The target is the PqqA binding protein of Methylococcus capsulatus.

Target sequence: MSLQPDTLLELSPLLRMQWEEAQQRYVILYPEGMIELNETAAAILELCDGQHNLTSIVDKLERKYDASGIEPDVREMLESALNNGWIREIIAY

Starting nanobody, numbered sequentially along the chain: QLQLVESGGGLVQAGGSMRLSCAASRNIILLAVGWHRQAPGKQRELVAKILAGITDYADSVKGRFTISRDNTKNTVYLQMNSLKVEDTAVYYCAADKDFYAELYWGQGTQVTVSS

Predicted complex (target, then binder):
């Protein structure tokens, strides 16, 4: 199912994202390992906090990076993060 | 998988200008792309970086070098003006690997500035 533009997104509760002083970058921590993130990945995943959707994430990133027309690219990255199990959709009930 | 191909290098006189190109095999607007250089006997150093519309430069090249992109061609450029002999180096294009703190590298292009 493709990502809907108004669906809220959050980091998987099995994961934690944090700044690592030794690496000077954000990482994703999971029970048995660590993944070092590049700048864009960290910016996108930081916004996956249960209060942002595709539309609002695109808006914030366009402002942050002084860019326009990046929705297809942001969508692709968010869909990859969903497929990796790093983020999940919040279903309203 | 991302492929990067640099072009545009060569011989130029001090005070001259040159433009390097880094052609990517796919869209790179959300990936940080950088130009690095390695002079003989020196460590490779970041010269300029672009991420979407945000640019950053090494102090040694500020005001002389400009990084830019053409998203319709998946290409990043380095415009080098007021070239100095100390700018002589192999210039490499590098880009982030999707989400990861790893870099894809091109094979490099030689820039030689003669006095």
């Amino acid at each position: 199912m493709s990502l809907q533009p108004d669906t809220l997104l959050e980091l998987s509760p099995l994961l934690r994202m944090q700044w690592e002083e030794a690496q000077q970058r954000y990482v994703i921590l999971y029970p048995e390992g660590m993944i070092e993130l590049n700048e864009t990945a960290a910016a996108i995943l930081e916004l996956c906090d249960g209060q942002h959707n595709l539309t609002s994430i695109v808006d914030k990133l366009e402002r942050k990076y002084d860019a326009s027309g990046i929705e297809p690219d942001v969508r692709e990255m968010l869909e990859s993060a969903l497929n990796n199990g790093w983020i999940r959709e919040i279903i309203a009930y | 998988q991302l492929q990067l191909v640099e072009s545009g290098g060569g011989l130029v006189q001090a005070g001259g200008s040159m433009r390097l190109s880094c052609a990517a095999s796919r869209n790179i607007i959300l990936l940080a792309v950088g130009w690095h250089r390695q002079a003989p006997g020196k460590q490779r150093e970041l010269v300029a970086k672009i991420l979407a519309g945000i640019t950053d430069y090494a102090d040694s090249v500020k005001g002389r070098f400009t990084i830019s992109r053409d998203n319709t061609k998946n290409t990043v450029y380095l415009q080098m003006n007021s070239l100095k002999v100390e700018d002589t180096a192999v210039y490499y294009c590098a880009a982030d690997k999707d989400f990861y703190a790893e870099l894809y590298w091109g094979q490099g292009t030689q820039v030689t500035v003669s006095s």

All structures and binding outcomes here are computational predictions, and none has been measured.

Step 1 substitutes I to V at position 54, in the binder's CDR2, and D to E at position 98, in CDR3. The pair is predicted to leave the binder about as potent as the starting design, which remains the current lead. The smaller V54 still touches target Y65. E98 keeps a backbone hydrogen bond to target N38 and adds a hydrogen bond to target S80, while the backbone of binder K97 also engages N38. The added bonds bring no net gain in this combination.

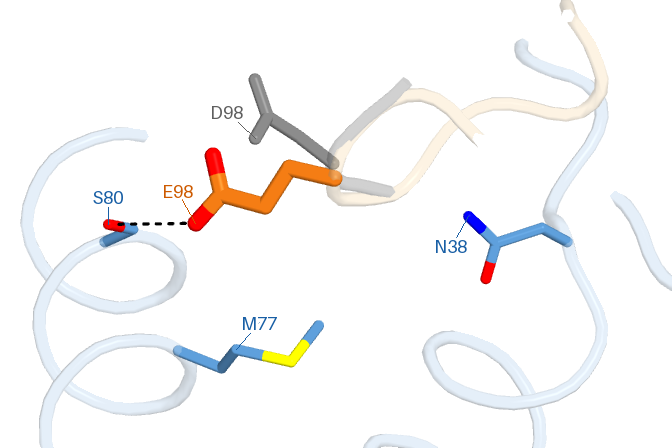
D to E at position 98, with the old side chain in gray, the new one in orange, and target N38, M77 and S80 in blue. In every panel, a dashed line is a polar contact in that particular model; a bond that most other predictions lack is treated as absent in the text.

Step 2 makes D to E at position 98 alone, which confers slightly improved predicted binding and is carried forward. Glutamate has the charge of aspartate with one more methylene, and that reach plausibly allows the hydrogen bond to target S80. The bond from binder K97 to target N38 also appears again. Comparison with step 1 suggests that shortening binder I54 offsets this small benefit.

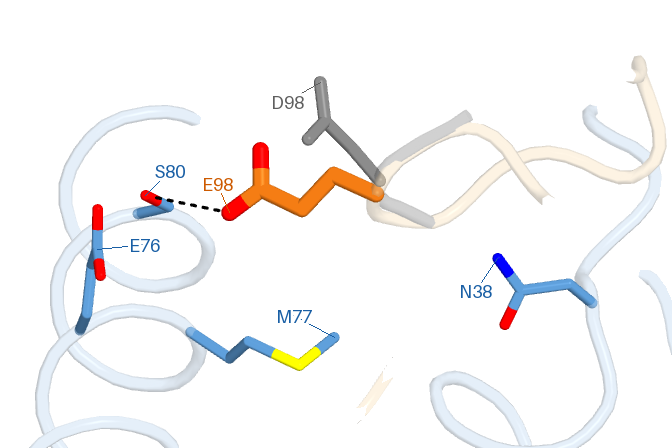
D to E at position 98, near target N38, E76, M77 and S80.

In step 3, what A to L at position 52 does is boost predicted binding, and the variant becomes the current lead. In this CDR2 position alanine touches only target Y65, whereas leucine also reaches A67 in the adjoining target loop. Nearby, contact with target I70 passes from binder I29 to L30. The larger nonpolar side chain probably helps by covering more of a hydrophobic patch.

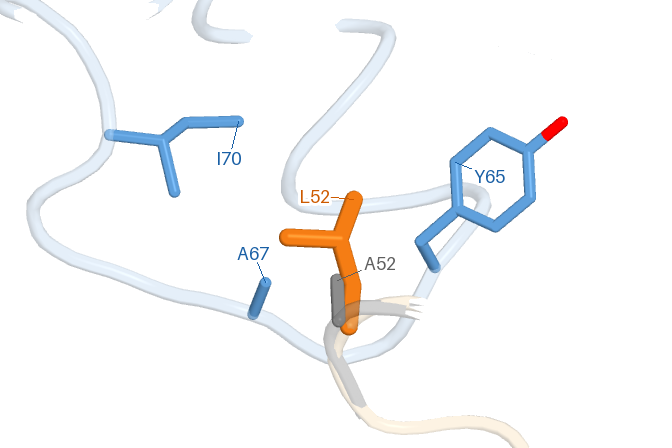
A to L at position 52, beside target Y65, A67 and I70.

Step 4 combines L to N at position 31, in CDR1, with G to S at position 53, in CDR2. With these substitutions the binder is expected to grip the target better, and both are kept. Position 31 has no persistent contact with the target in either form. G53 hydrogen bonds to target Y65 backbone to backbone, and S53 also bonds to that backbone. Binder L30 gains packing against target T40, while the K97 and E98 bonds acquired in step 2 disappear. These contacts do not clearly explain the gain, and neither substitution can be credited alone.

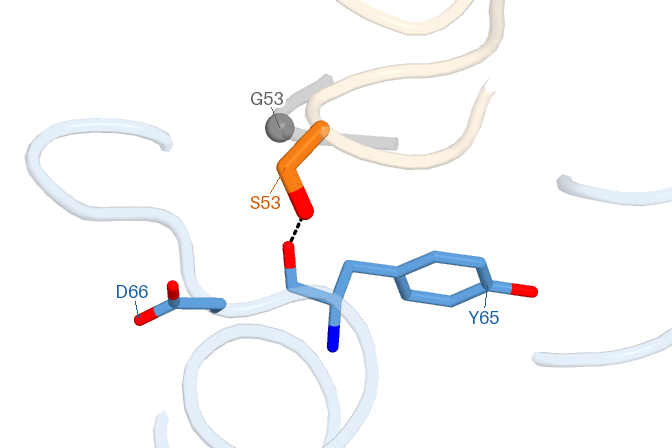
G to S at position 53, with target Y65 and D66.

Step 5 introduces L to Y at position 51, in CDR2, and Y to I at position 100, in CDR3. Modeling suggests that the binder loses a great deal of affinity, so the current lead stands. In the lead, L51 lies against target E39 and Y65, and Y100 touches target I35 and W86 while its backbone bonds to N38. The variant cannot be placed reliably on the target, leaving no new contacts to compare. Tyrosine might crowd position 51, or the branched isoleucine might disturb CDR3, but the two effects cannot be separated.

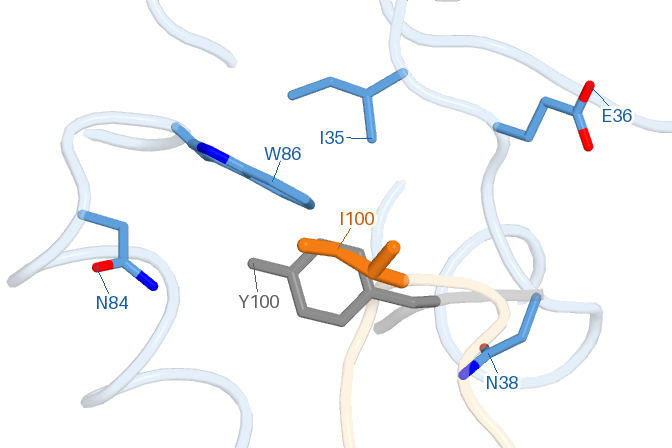
Y to I at position 100, with target I35, E36, N38, N84 and W86.

In step 6, after D to E at position 96, the binder shows a slight loss in computed affinity, and D96 is retained. Either acidic residue at this CDR3 position rests against target N38, so the extra length finds no new partner. Meanwhile binder L30 loses its packing with target T40, and binder I54 loses target Y65. The longer side chain may nudge the other loops out of their fit.

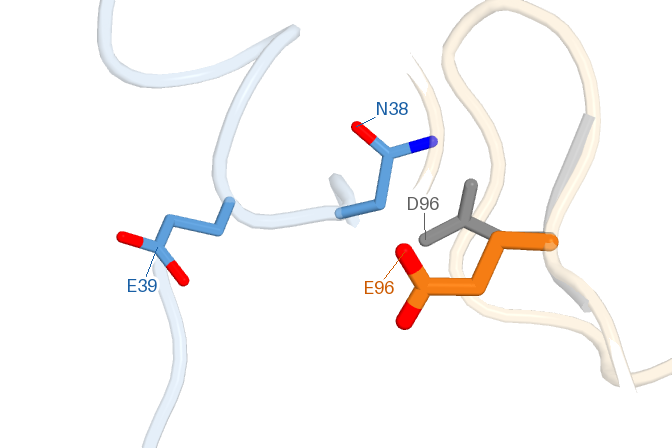
D to E at position 96, next to target N38 and E39.

Step 7 pairs L to Y at position 51 with F to E at position 99. The pair is predicted to render the binder far less potent than the current lead and is dropped. In the lead, F99 of CDR3 sits among target A41, M77, S80, A81 and W86 and shares a backbone hydrogen bond with N38. The variant has no dependable binding geometry. Burying a carboxylate in that largely nonpolar pocket should be costly, although Y51, also present in step 5, may share the blame.

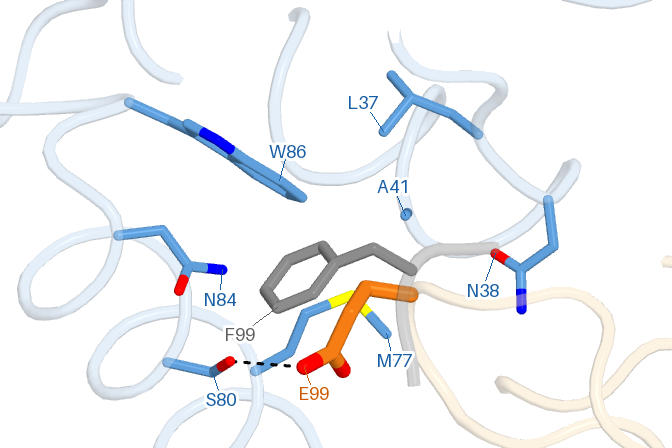
F to E at position 99, with target L37, N38, A41, M77, S80, N84 and W86.

Step 8 makes Y to S at position 100. Judged against the current lead, it confers essentially no change in predicted binding and is not adopted. Serine gives up the ring's contacts with target I35 and W86 but preserves the backbone hydrogen bond to N38. Binder K97 regains its own bond to N38, and binder L52 loses target A67. The aromatic ring thus appears dispensable, perhaps because backbone bonding holds this stretch in place.

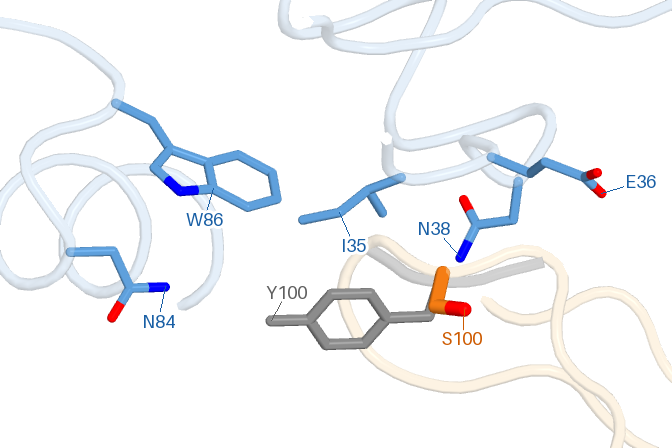
Y to S at position 100, near target I35, E36, N38, N84 and W86.

Step 9 brings S to F at position 53 and I to K at position 54. Their effect is to reduce predicted binding, and neither is kept. F53 touches target A67 but lacks the hydrogen bond from serine to the backbone of target Y65. K54 still lies along Y65, now placing a charge near the hydrophobic patch, and binder L30 loses its packing with target T40. Either the missing bond or the new charge could account for the decline.

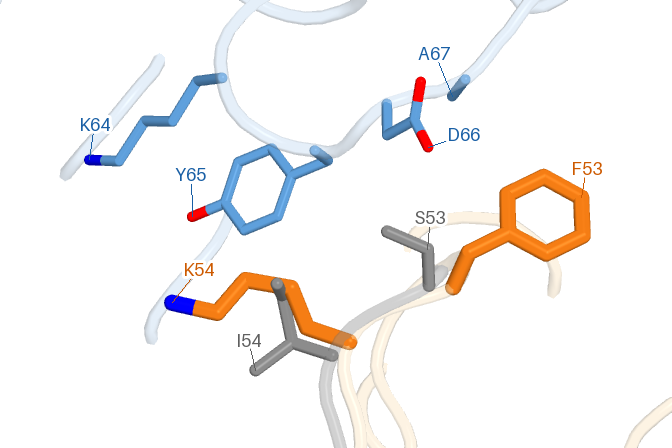
S to F at position 53 and I to K at position 54, with target K64, Y65, D66 and A67.

In step 10, with F to Y at position 99, the modeled binder grips the target worse, so F99 stays. Tyrosine occupies the same pocket and keeps the backbone bond to target N38. It trades contact with target S80 for L45 and hydrogen bonds to the backbone of M77 and A81, while binder I54 loses target Y65. The new bonds may not repay the cost of burying a hydroxyl against a helix whose backbone is already hydrogen bonded. More contacts need not mean a better fit.

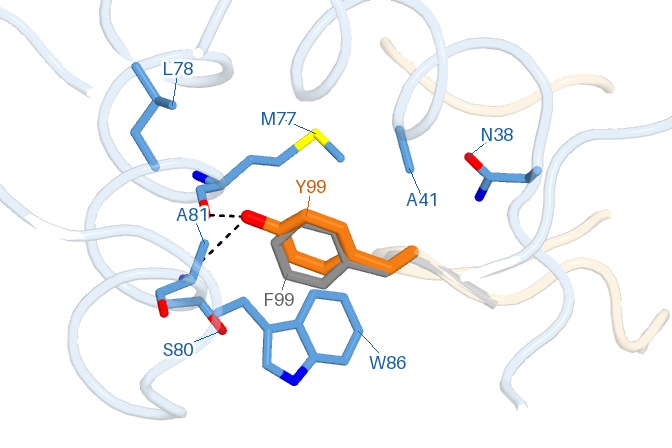
F to Y at position 99, among target N38, A41, M77, L78, S80, A81 and W86.

For step 11, modeling suggests that the binder loses affinity upon Y to H at position 100, and the current lead is unchanged. Histidine keeps target I35 and the backbone bond to N38 but no longer reaches W86, and binder K97 again bonds to N38. Losing W86 cannot be the whole explanation, since serine loses it without penalty. A partly buried polar ring may be less welcome than a small side chain, though the contacts do not settle this.

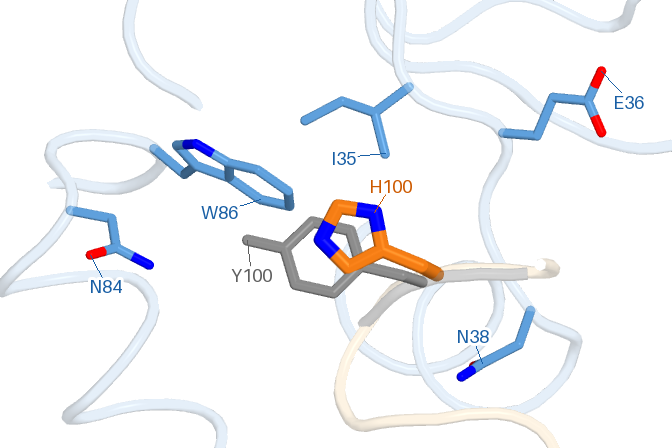
Y to H at position 100, beside target I35, E36, N38, N84 and W86.

In step 12, after L to W at position 52, the binder shows rough parity in predicted affinity with the current lead, which keeps L52. Tryptophan holds target Y65 and exchanges A67 for T40. Its neighbors adjust: binder I29 shifts from target D73 to I70, binder L30 loses target M77, and binder L51 loses target Y65. Whatever the bulky indole adds seems to be canceled by disruption around it.

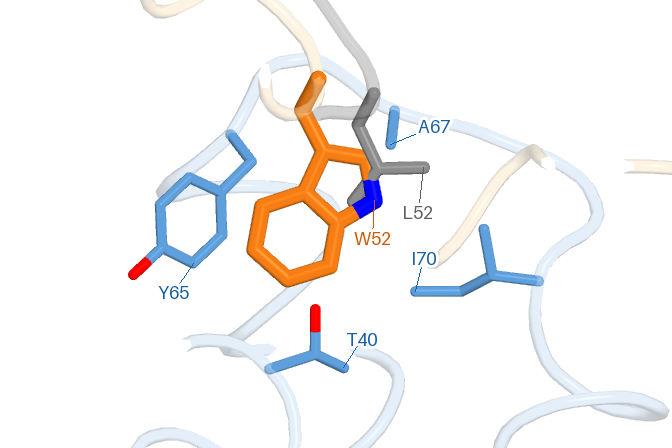
L to W at position 52, with target T40, Y65, A67 and I70.

Step 13 joins E to S at position 98 with F to H at position 99. Together they are predicted to make the binder far less potent, and both are discarded. No trustworthy arrangement of the complex emerges. In the lead, E98 bonds to target N38 through its backbone, which serine could also do, whereas F99 fills a pocket with its side chain. The smaller, more polar histidine is therefore the likelier cause, although it is not tested alone.

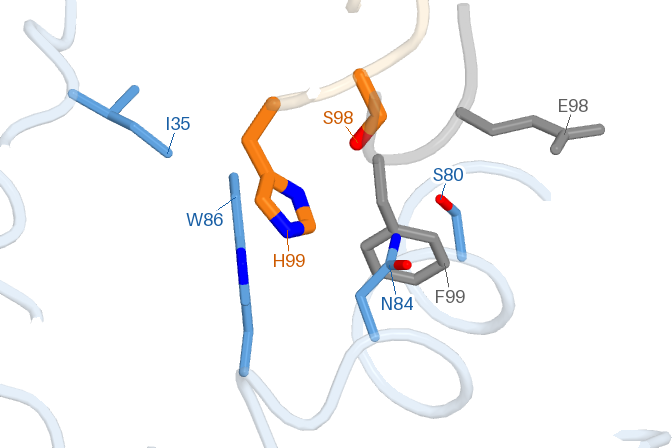
E to S at position 98 and F to H at position 99, with the old binder overlaid on the new pose and target I35, S80, N84 and W86 drawn.

Step 14 makes L to F at position 52. Judged against the current lead, it confers slightly improved computed binding and is carried forward. Phenylalanine keeps target Y65 and A67 and extends to I70, with no contacts lost elsewhere. Its flat ring appears large enough to cover more of the patch without displacing neighbors as tryptophan does.

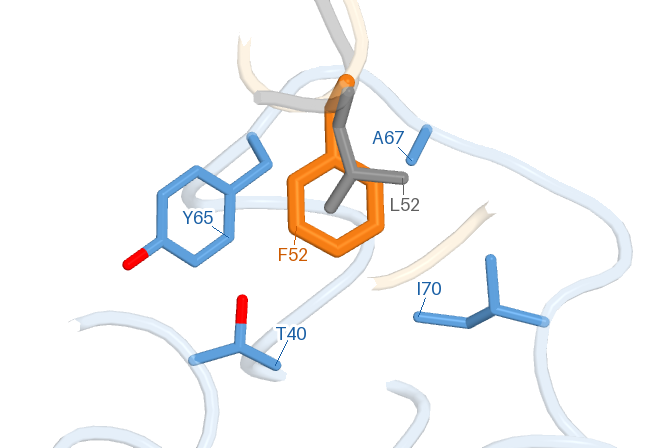
L to F at position 52, near target T40, Y65, A67 and I70.

Step 15 combines F to A at position 52 with L to P at position 103, in CDR3. What they do is sharply reduce predicted binding, and the current lead stands. Alanine keeps only target Y65, giving up A67 and I70, and binder S53 loses its bond to the Y65 backbone. A new salt bridge from binder R26 to target E76 does not compensate, nor do contacts from binder L30 and F99 to target Y65 and L45, respectively. Neither residue at position 103 consistently touches the target, but proline restricts the backbone and could distort CDR3. Steps 3 and 14 suggest that alanine explains at least part of the loss.

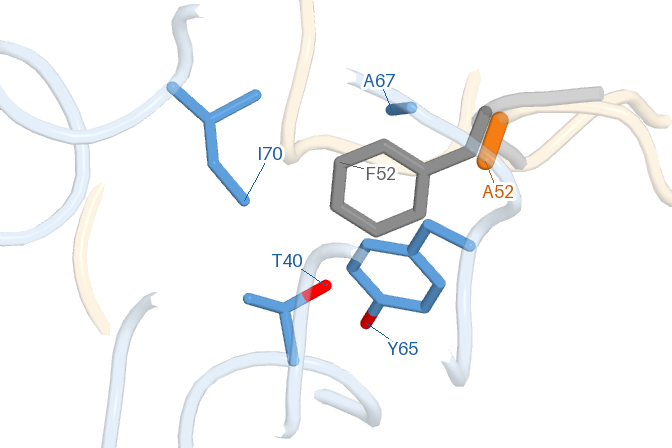
F to A at position 52, beside target T40, Y65, A67 and I70.

In step 16, with A to V at position 101, the binder is expected to grip the target about the same, and A101 is retained. Valine at this CDR3 position still touches target R25 and E36 but lacks alanine's backbone hydrogen bond with E36. In CDR2, L51 and S53 lose their contacts with target Y65 and F52 loses target I70, while binder R26 gains a salt bridge to target E76. The contacts alone do not explain why these losses cost so little.

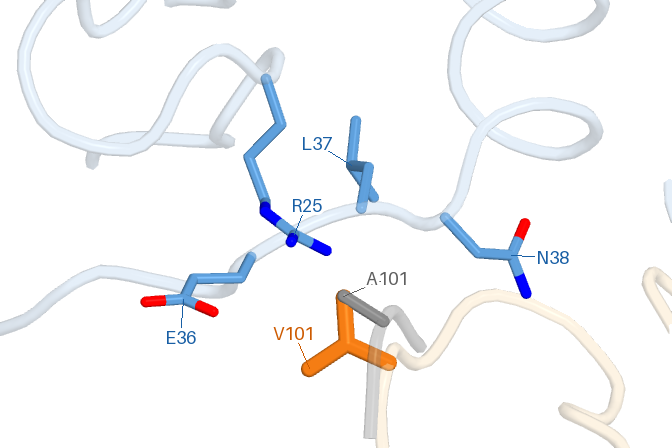
A to V at position 101, with target R25, E36, L37 and N38.

The best design overall is the lead from step 14. It differs from the start by L to N at position 31, A to F at position 52, G to S at position 53 and D to E at position 98. Its predicted binding is far better than that of the starting nanobody, and its interface is modeled with confidence.

Final sequence: QLQLVESGGGLVQAGGSMRLSCAASRNIILNAVGWHRQAPGKQRELVAKILFSITDYADSVKGRFTISRDNTKNTVYLQMNSLKVEDTAVYYCAADKEFYAELYWGQGTQVTVSS

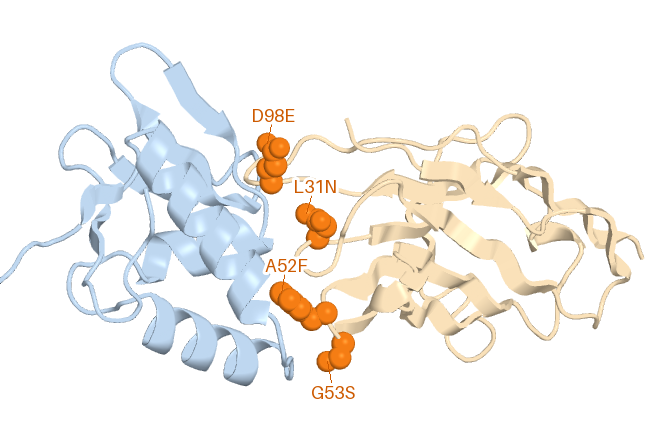
The whole final complex, with the target in pale blue, the binder in pale orange, and the side chains that differ from the start as orange spheres.

The predictions favor a binder that covers two largely nonpolar areas of this target and supports them with backbone hydrogen bonds. The pocket formed by target A41, M77, S80, A81 and W86 is best served, among the residues tried, by phenylalanine at binder position 99. The patch at target Y65, A67 and I70 favors a sizable hydrophobic residue at position 52, where phenylalanine is slightly ahead of leucine, tryptophan matches leucine, and alanine trails. Around it, the favored design keeps aliphatic L51 and I54 against target Y65, along with S53, whose benefit is seen only together with N31. In CDR1, binder N27, I29 and L30 meet the target helix running from I70 to M77, though no substitution tests them.

Along target E36 and N38, binder positions 98 to 101 hydrogen bond through their backbone, and some of their side chains have latitude. Glutamate is slightly preferred at 98, and serine at 100 and valine at 101 are tolerated. The predictions disfavor tyrosine at 99, histidine at 100 and, mildly, glutamate at 96. On evidence from paired substitutions only, they also argue against glutamate or histidine at 99, tyrosine at 51, isoleucine at 100, phenylalanine at 53 with lysine at 54, and proline at 103.